The target is the mannose-specific IIB component of the PTS system from Bacilli: MIKVIRVDHRLLHGQVIFSWTKFANIERVIVIDTATANDDFKKMSLKLAKPEDVRLNVFSVDKAISKIDQIKALKDNIMLLFANVTELSKFIDAYGPVEEINYGLVPSKPDAKRFSNAIYLTPDEVMLTKKMCDQGIKISMQQVPSANKEFLNNLI

The starting design is an 80-residue minibinder: DSESKYMTLEELMSALELILEIMKRRISKKKRKKIKSFLKKIRKKFLSQKGYFSEEEQREFEKLLREVMEKLKEAEEEEQ

This is the structural model for those sequences.
Amino acid sequence: MIKVIRVDHRLLHGQVIFSWTKFANIERVIVIDTATANDDFKKMSLKLAKPEDVRLNVFSVDKAISKIDQIKALKDNIMLLFANVTELSKFIDAYGPVEEINYGLVPSKPDAKRFSNAIYLTPDEVMLTKKMCDQGIKISMQQVPSANKEFLNNLI
Amino acid sequence: DSESKYMTLEELMSALELILEIMKRRISKKKRKKIKSFLKKIRKKFLSQKGYFSEEEQREFEKLLREVMEKLKEAEEEEQ
């Protein structure tokens, strides 16, 4: 069962992810990131960074889409973890409606507008986020579980 | 990427910093073995590209590598 869907450019690198996996009793993290899936060095670093008691899968977005039925059949408490909004949006188009998505870290880059200390969105990323908001998906900005949620739905 | 690609010094240093961050916590013997395996790959990649780095860059990498090795020794001693 999917418990958390999160965008975090750092993926599993950093201490924040441990608070999320404990908060949601996560048993499996599925990283969906095409660049990472195609890079043995990055995959190895993720296997090192993950919490020891958590299983890890690393898929390209296209492979994750091909495995949607298998993902839905898993009994584990699952976190879906994306490095960027573009691949999140592509996956959600195929996966279907979800209740909530957490934007944890989307870093500053050219043409990006600041929505919080941790969330910067380019015009394209704003458009993709608005598309998901229009589908009824709640898009929260929350870096750690103890922080207050702010919803991008109210700002777009 | 199955092919050998150039890695910048910054990328190699970031991998070492990741190891230090992980070792801020108590780590299992199994994870310590994975860290050693990853460290060997980082060091091998650095050596294969050594000619592309300045002497100052090489000193920076070697300094951080020594710090990682020292932390690994400390972790092994705590487990014995």

The site centres on a helical stretch of the target, where Phe41, Met44, Ser45 and Leu48 form a mostly hydrophobic surface. Asp39 and Asp40 lie at one end, a loop carrying Lys50 and Glu52 lies at the other, and His13 and Gln15 sit alongside. The binder meets this surface with two helices. The first presents Ala15, Leu18, Glu21 and Ile22, and the second presents Lys31, Ile35, Phe38, Lys41 and Ile42. All structures and effects on binding described here are computed predictions, not laboratory measurements.

The first variant changes aspartate 1 to serine and arginine 25 to lysine, both in binder loops, and it scores level with the starting design. Position 1 has no stable contact either way. Arg25 hydrogen-bonds to target Gln15, whereas Lys25 only grazes target Phe18, which suggests that the bond is dispensable. The starting design remains the current lead.

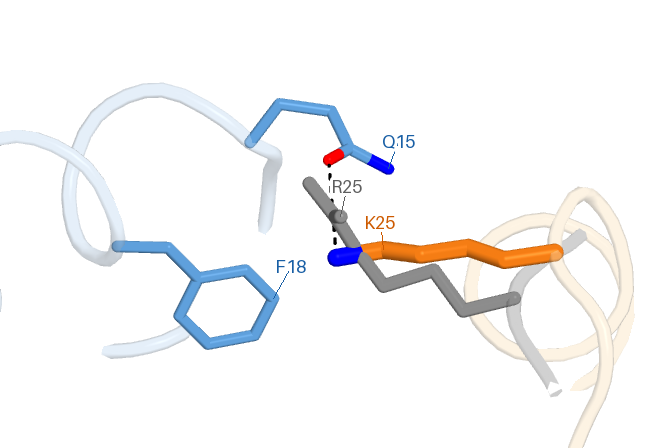
Arginine 25 to lysine near target Gln15 and Phe18, with the old side chain in gray, the new one in orange and target residues in blue. Throughout, dashed lines are the polar contacts of just the one model drawn; the text follows the consensus of the predictions, so the two can differ.

Changing isoleucine 27 to leucine and phenylalanine 38 to isoleucine makes the modelled interface deteriorate sharply, and the binder can no longer be placed reliably. Ile27 is a loop residue with no lasting target contact, while Phe38 rests against target Phe41, Met44, Ser45 and Leu48. Losing that broad ring is the likelier cause, though the pair does not isolate it.

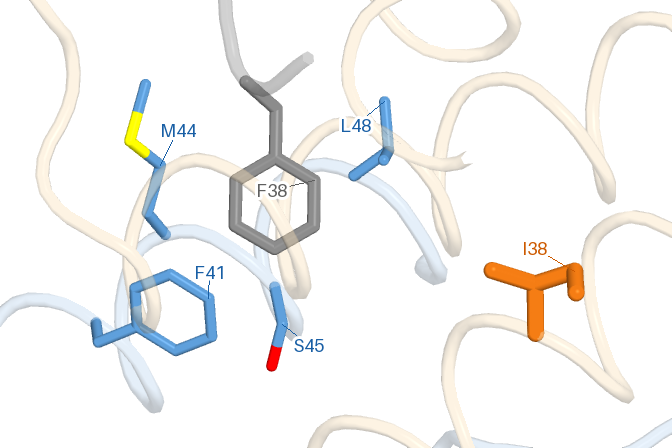
Phenylalanine 38 to isoleucine, laid onto the earlier pose, with target Phe41, Met44, Ser45 and Leu48.

With isoleucine 22 to leucine and serine 37 to glycine, predicted affinity holds steady. Leucine, an isomer of isoleucine, keeps the contact with target Leu48, and glycine gives up only a faint touch on target Met44. The binder's Glu21 and Arg25 both lose hold of target Gln15, at no apparent net cost. Neither change is kept.

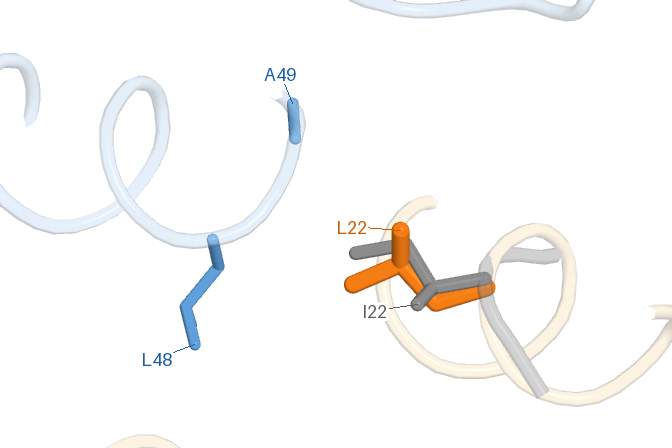
Isoleucine 22 to leucine beside target Leu48 and Ala49.

A variant combining isoleucine 22 to tryptophan with isoleucine 27 to histidine scores below the current lead. Its placement is too uncertain for new contacts to be read. The bulky indole may not fit where Ile22 meets target Leu48, although the histidine in the loop could also contribute.

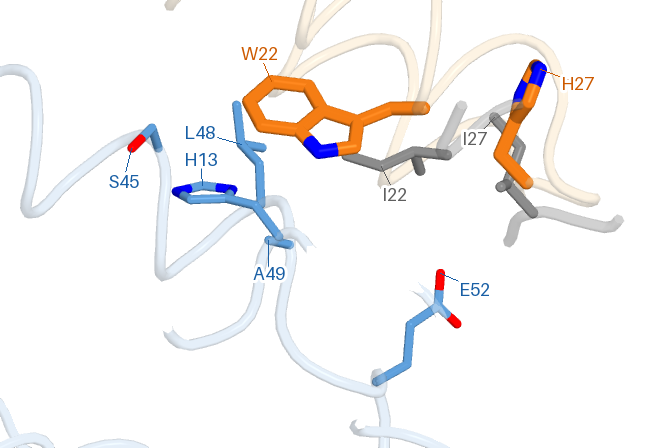
Isoleucine 22 to tryptophan and isoleucine 27 to histidine, with target His13, Ser45, Leu48, Ala49 and Glu52.

Next come lysine 31 to arginine and lysine 34 to leucine, both in the second helix, and the modelled interface improves. Arg31 keeps the lysine's hydrogen bonds to the backbone of target Leu48 and Lys50 and adds a salt bridge to target Glu52, despite approaching the positive charge of Lys50. Leu34 lies against target Lys47, where Lys34 only brushed Leu48.

A guanidinium group can serve several acceptors at once, and leucine suits the aliphatic stem of a lysine, so either change could explain the gain. Contacts with target His13 and Gln15 drop away elsewhere. Both changes enter the current lead.

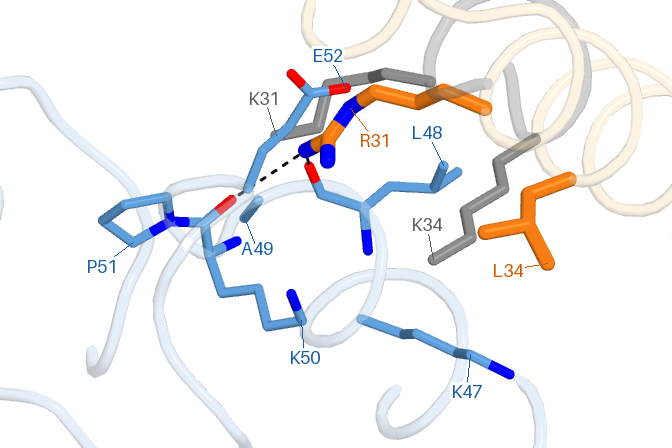
Lysine 31 to arginine and lysine 34 to leucine along the target segment from Lys47 to Glu52.

Alanine 15 to leucine, paired with arginine 31 to tyrosine, leaves predicted affinity about where it was. Leu15 touches target Phe41 as alanine did. Tyr31 stays against target Glu52 but forfeits the salt bridge and backbone hydrogen bonds, and binder Lys5 loses a salt bridge to target Asp39. New packing may compensate, as binder Ile35 meets target Leu48 and binder Lys41 and Lys45 meet target Phe41. The current lead stands.

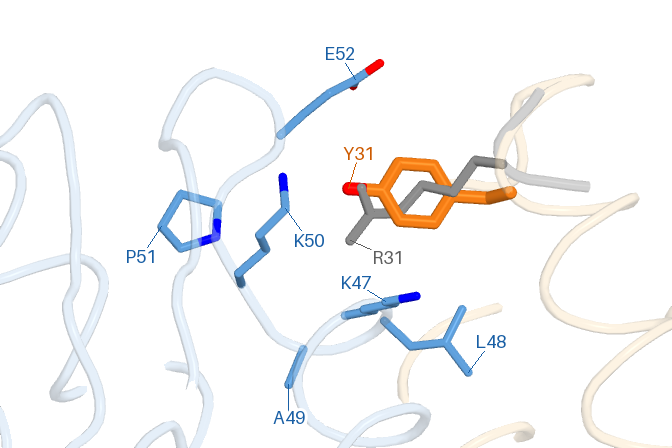
Arginine 31 to tyrosine near target Leu48, Lys50 and Glu52.

Predicted affinity falls when the only change is isoleucine 22 to methionine. Both side chains reach target Leu48, so the contacts do not explain the difference. One possibility is that a long, flexible chain fits this spot less well than a compact, branched one.

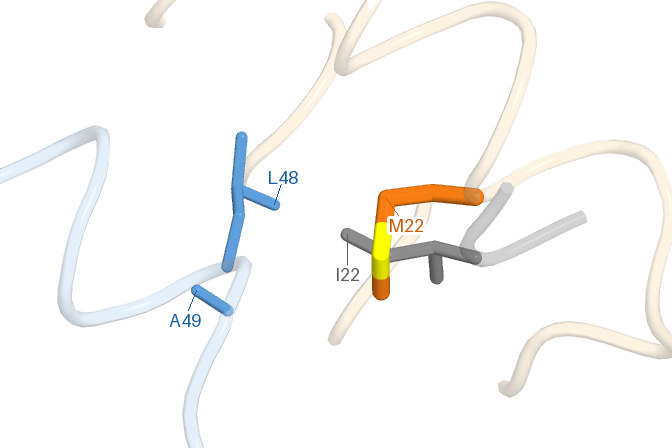
Isoleucine 22 to methionine next to target Leu48 and Ala49.

Methionine 7 to phenylalanine together with isoleucine 42 to glutamine scores far below the current lead, with no dependable binding arrangement. Both original residues press on target Phe41, Met7 from a loop and Ile42 from the second helix. A polar amide may be a poor partner for that ring, or a rigid phenylalanine may not fit where methionine did.

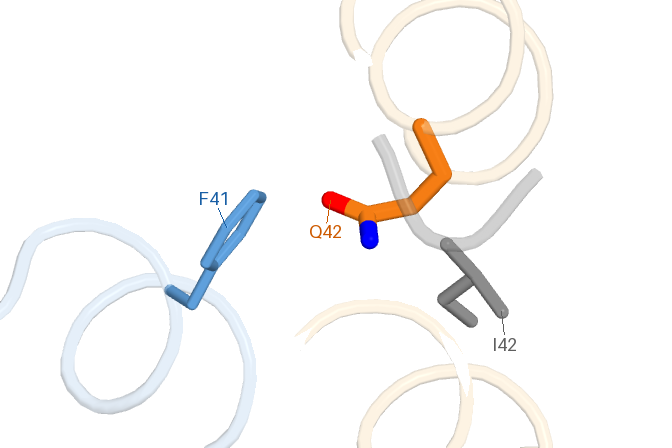
Isoleucine 42 to glutamine beside target Phe41.

On its own, phenylalanine 38 to asparagine causes a steep fall in predicted affinity. The binder no longer settles convincingly on the target, and here a single change is responsible. Small, polar asparagine presumably cannot cover the surface from target Phe41 to Leu48 that the aromatic ring spans, which marks Phe38 as an anchor.

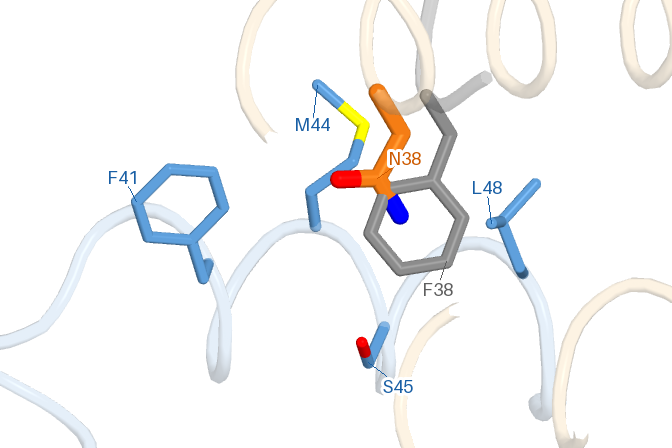
Phenylalanine 38 to asparagine with target Phe41, Met44, Ser45 and Leu48.

The modelled interface is essentially unchanged by serine 2 to asparagine plus lysine 50 to arginine. In the binder's opening loop, Asn2 loses the contact that serine made with target Asp39. Binder position 50, in the second helix, has no steady partner with either side chain. The pair is not carried forward.

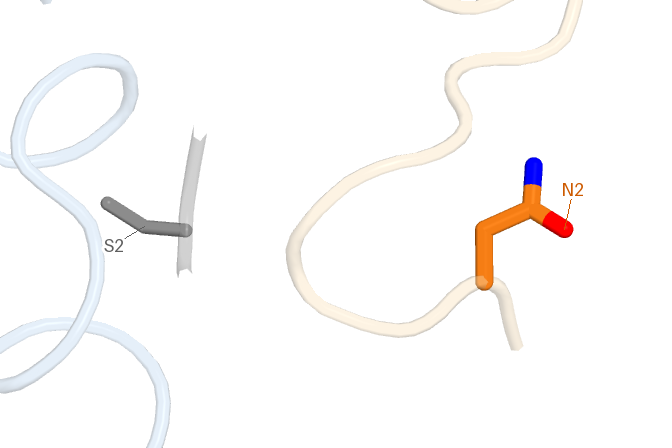
Serine 2 to asparagine, with the old binder laid onto the new pose and no target residue near enough to draw.

Serine 2 to asparagine alone also scores on a par with the current lead and is not kept. This time Asn2 hydrogen-bonds to the backbone of target Asn38. A bond that comes and goes between near-identical designs suggests a mobile chain end that contributes little.

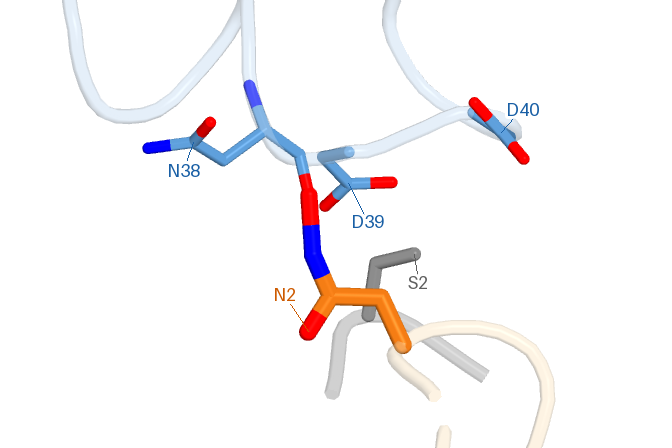
Serine 2 to asparagine near target Asn38, Asp39 and Asp40.

When arginine 31 to tryptophan is combined with phenylalanine 38 to threonine, the modelled interface deteriorates severely. No trustworthy placement emerges. Tryptophan cannot form the salt bridge to target Glu52, and threonine offers much less hydrophobic surface than phenylalanine. Given the earlier results at position 38, losing the ring could be enough, so this says little about Trp31 itself.

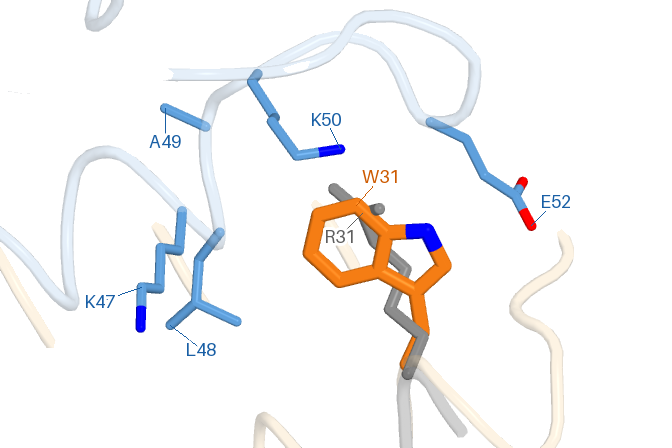
Arginine 31 to tryptophan with target Lys47, Leu48, Ala49, Lys50 and Glu52.

With the single change of isoleucine 22 to valine, predicted affinity rises. Valine is one carbon smaller but still contacts target Leu48, while binder Leu18 now reaches target His13 and binder Arg25 reaches target Phe18. The shorter side chain may let the first helix sit closer. That reading fits the other variants here, since leucine was in a neutral pair, methionine was worse and tryptophan was in a worse pair. Val22 joins the current lead.

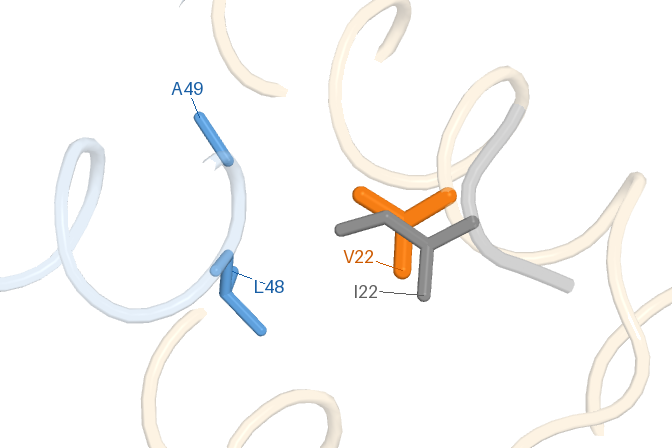
Isoleucine 22 to valine beside target Leu48 and Ala49.

The variant carrying methionine 7 to glutamine and alanine 15 to tryptophan scores below this lead. Trp15 maintains contact with target Phe41, but Gln7 lets go of it. Binder Lys5 also loses its salt bridge to target Asp39, and binder Glu21 its hydrogen bond to target Gln15. The cause could be the missing methionine, the bulk of tryptophan, or both.

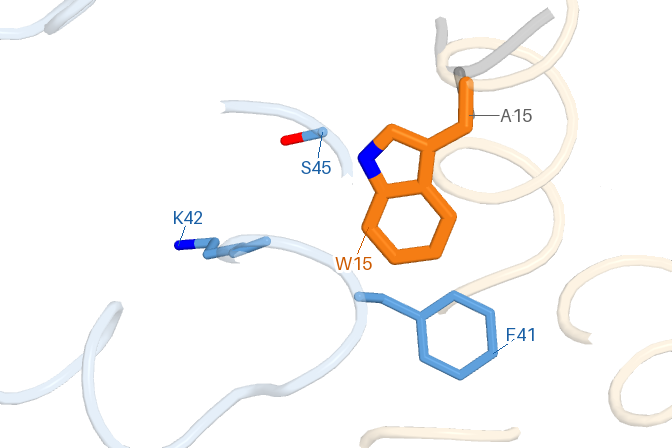
Alanine 15 to tryptophan near target Phe41, Lys42 and Ser45.

Arginine 31 to histidine and lysine 41 to valine make no appreciable difference to predicted affinity. His31 retains only the packing against target Glu52, while Val41 touches target Phe41 and Met44 just as lysine did, probably replacing its aliphatic stem. Binder Arg25 gains a hydrogen bond to the backbone of target Ala49, which may offset the polar contacts lost at position 31. The current lead stays as it is.

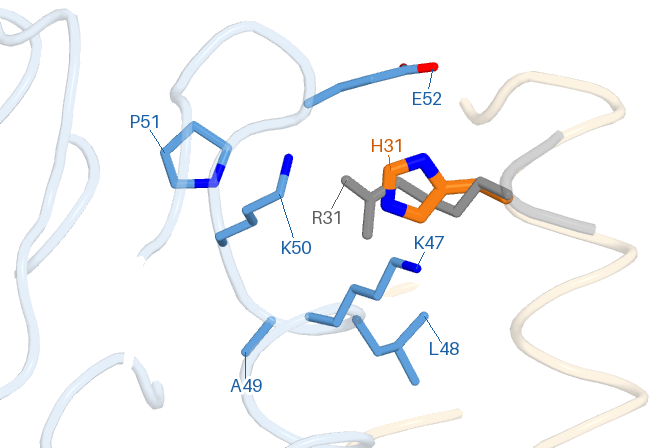
Arginine 31 to histidine alongside target Leu48, Lys50 and Glu52.

Two changes in the first helix, alanine 15 to phenylalanine and glutamate 21 to arginine, give a variant that scores above the current lead. Phe15 extends alanine's contact with target Phe41 to Ser45 as well. Arg21 finds no stable partner, so the hydrogen bond to target Gln15 goes, as do the links from binder Lys5 to target Asp39 and from binder Leu18 to target His13. Broader aromatic packing is a plausible source of the gain, but neither change is tested alone. Both are carried forward.

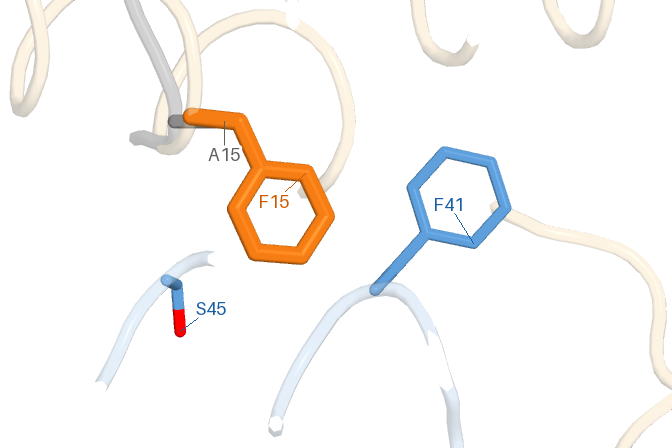
Alanine 15 to phenylalanine with target Phe41 and Ser45.

After arginine 25 to threonine and serine 37 to lysine, the modelled interface is neither better nor worse. Arg25 has no steady contact in the current lead, and threonine makes none. Lys37 lies against target Met44, which serine only skimmed, and binder Lys5 regains its salt bridge to target Asp39. These additions bring no evident benefit, and the variant is set aside.

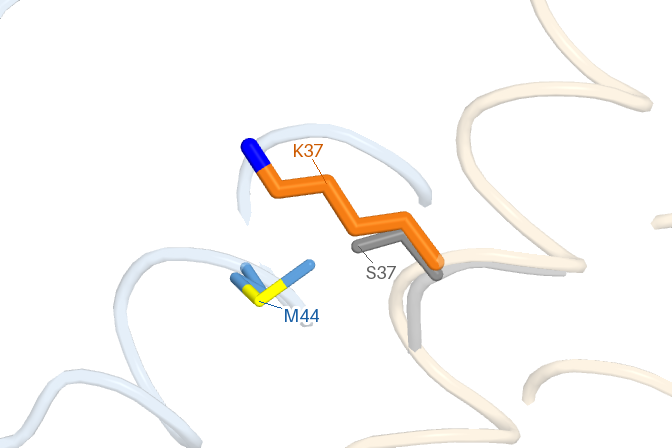
Serine 37 to lysine next to target Met44.

Glutamate 3 to leucine with leucine 18 to phenylalanine scores about the same as the current lead. The loop change removes a negative charge near target Asp40. Phe18 spreads from target Ser45 onto His13, Leu48 and Ala49, and binder Lys41 gains a salt bridge to target Asp40. However, binder Val22 and Leu34 lose their contacts with target Leu48 and Lys47 respectively, so packing seems to be redistributed more than increased. Neither change is adopted.

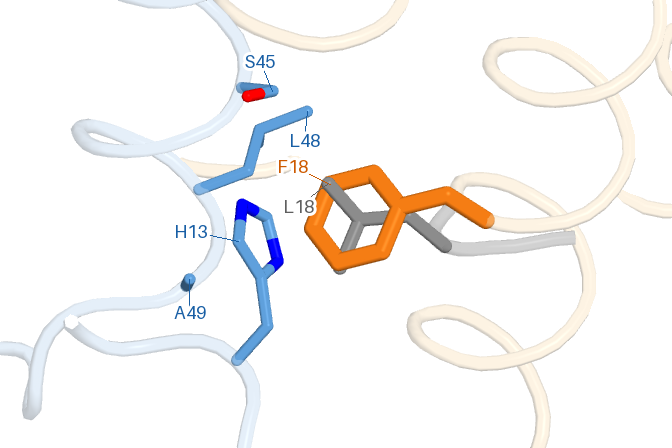
Leucine 18 to phenylalanine among target His13, Ser45, Leu48 and Ala49.

The best design overall carries Phe15, Arg21, Val22, Arg31 and Leu34. It scores far above the starting design, and its interface is predicted with confidence. Its sequence is: DSESKYMTLEELMSFLELILRVMKRRISKKRRKLIKSFLKKIRKKFLSQKGYFSEEEQREFEKLLREVMEKLKEAEEEEQ

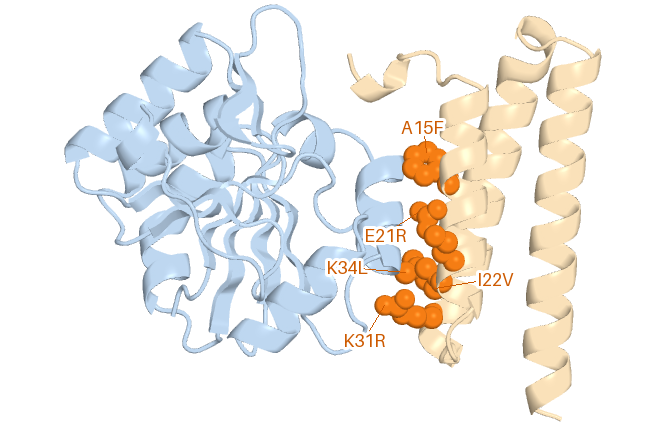
The final complex, with the target in pale blue, the binder in pale orange and side chains that differ from the start as orange spheres.

For this target, the predictions favor a binder that covers the hydrophobic surface of target Phe41, Met44 and Leu48. The clearest requirement is phenylalanine at binder position 38, since every variant replacing it fares far worse. Around target Phe41, the favored arrangement keeps the binder's hydrophobic Met7 and Ile42 and adds Phe15, a gain seen only together with Arg21. Against target Leu48, binder Ile35 supplies packing and position 22 does best with a small, branched side chain, valine.

Near target Lys47 and Glu52, the predictions favor binder Leu34 and Arg31 as a pair, giving nonpolar packing, backbone hydrogen bonds and a salt bridge, although tyrosine or histidine at position 31 is tolerated alongside other changes. They disfavor smaller replacements for Phe38, long or bulky side chains at position 22 and, on the evidence of paired changes only, glutamine at positions 7 and 42. Polar contacts with target Gln15, Asn38 and Asp39 appear to matter little to predicted affinity.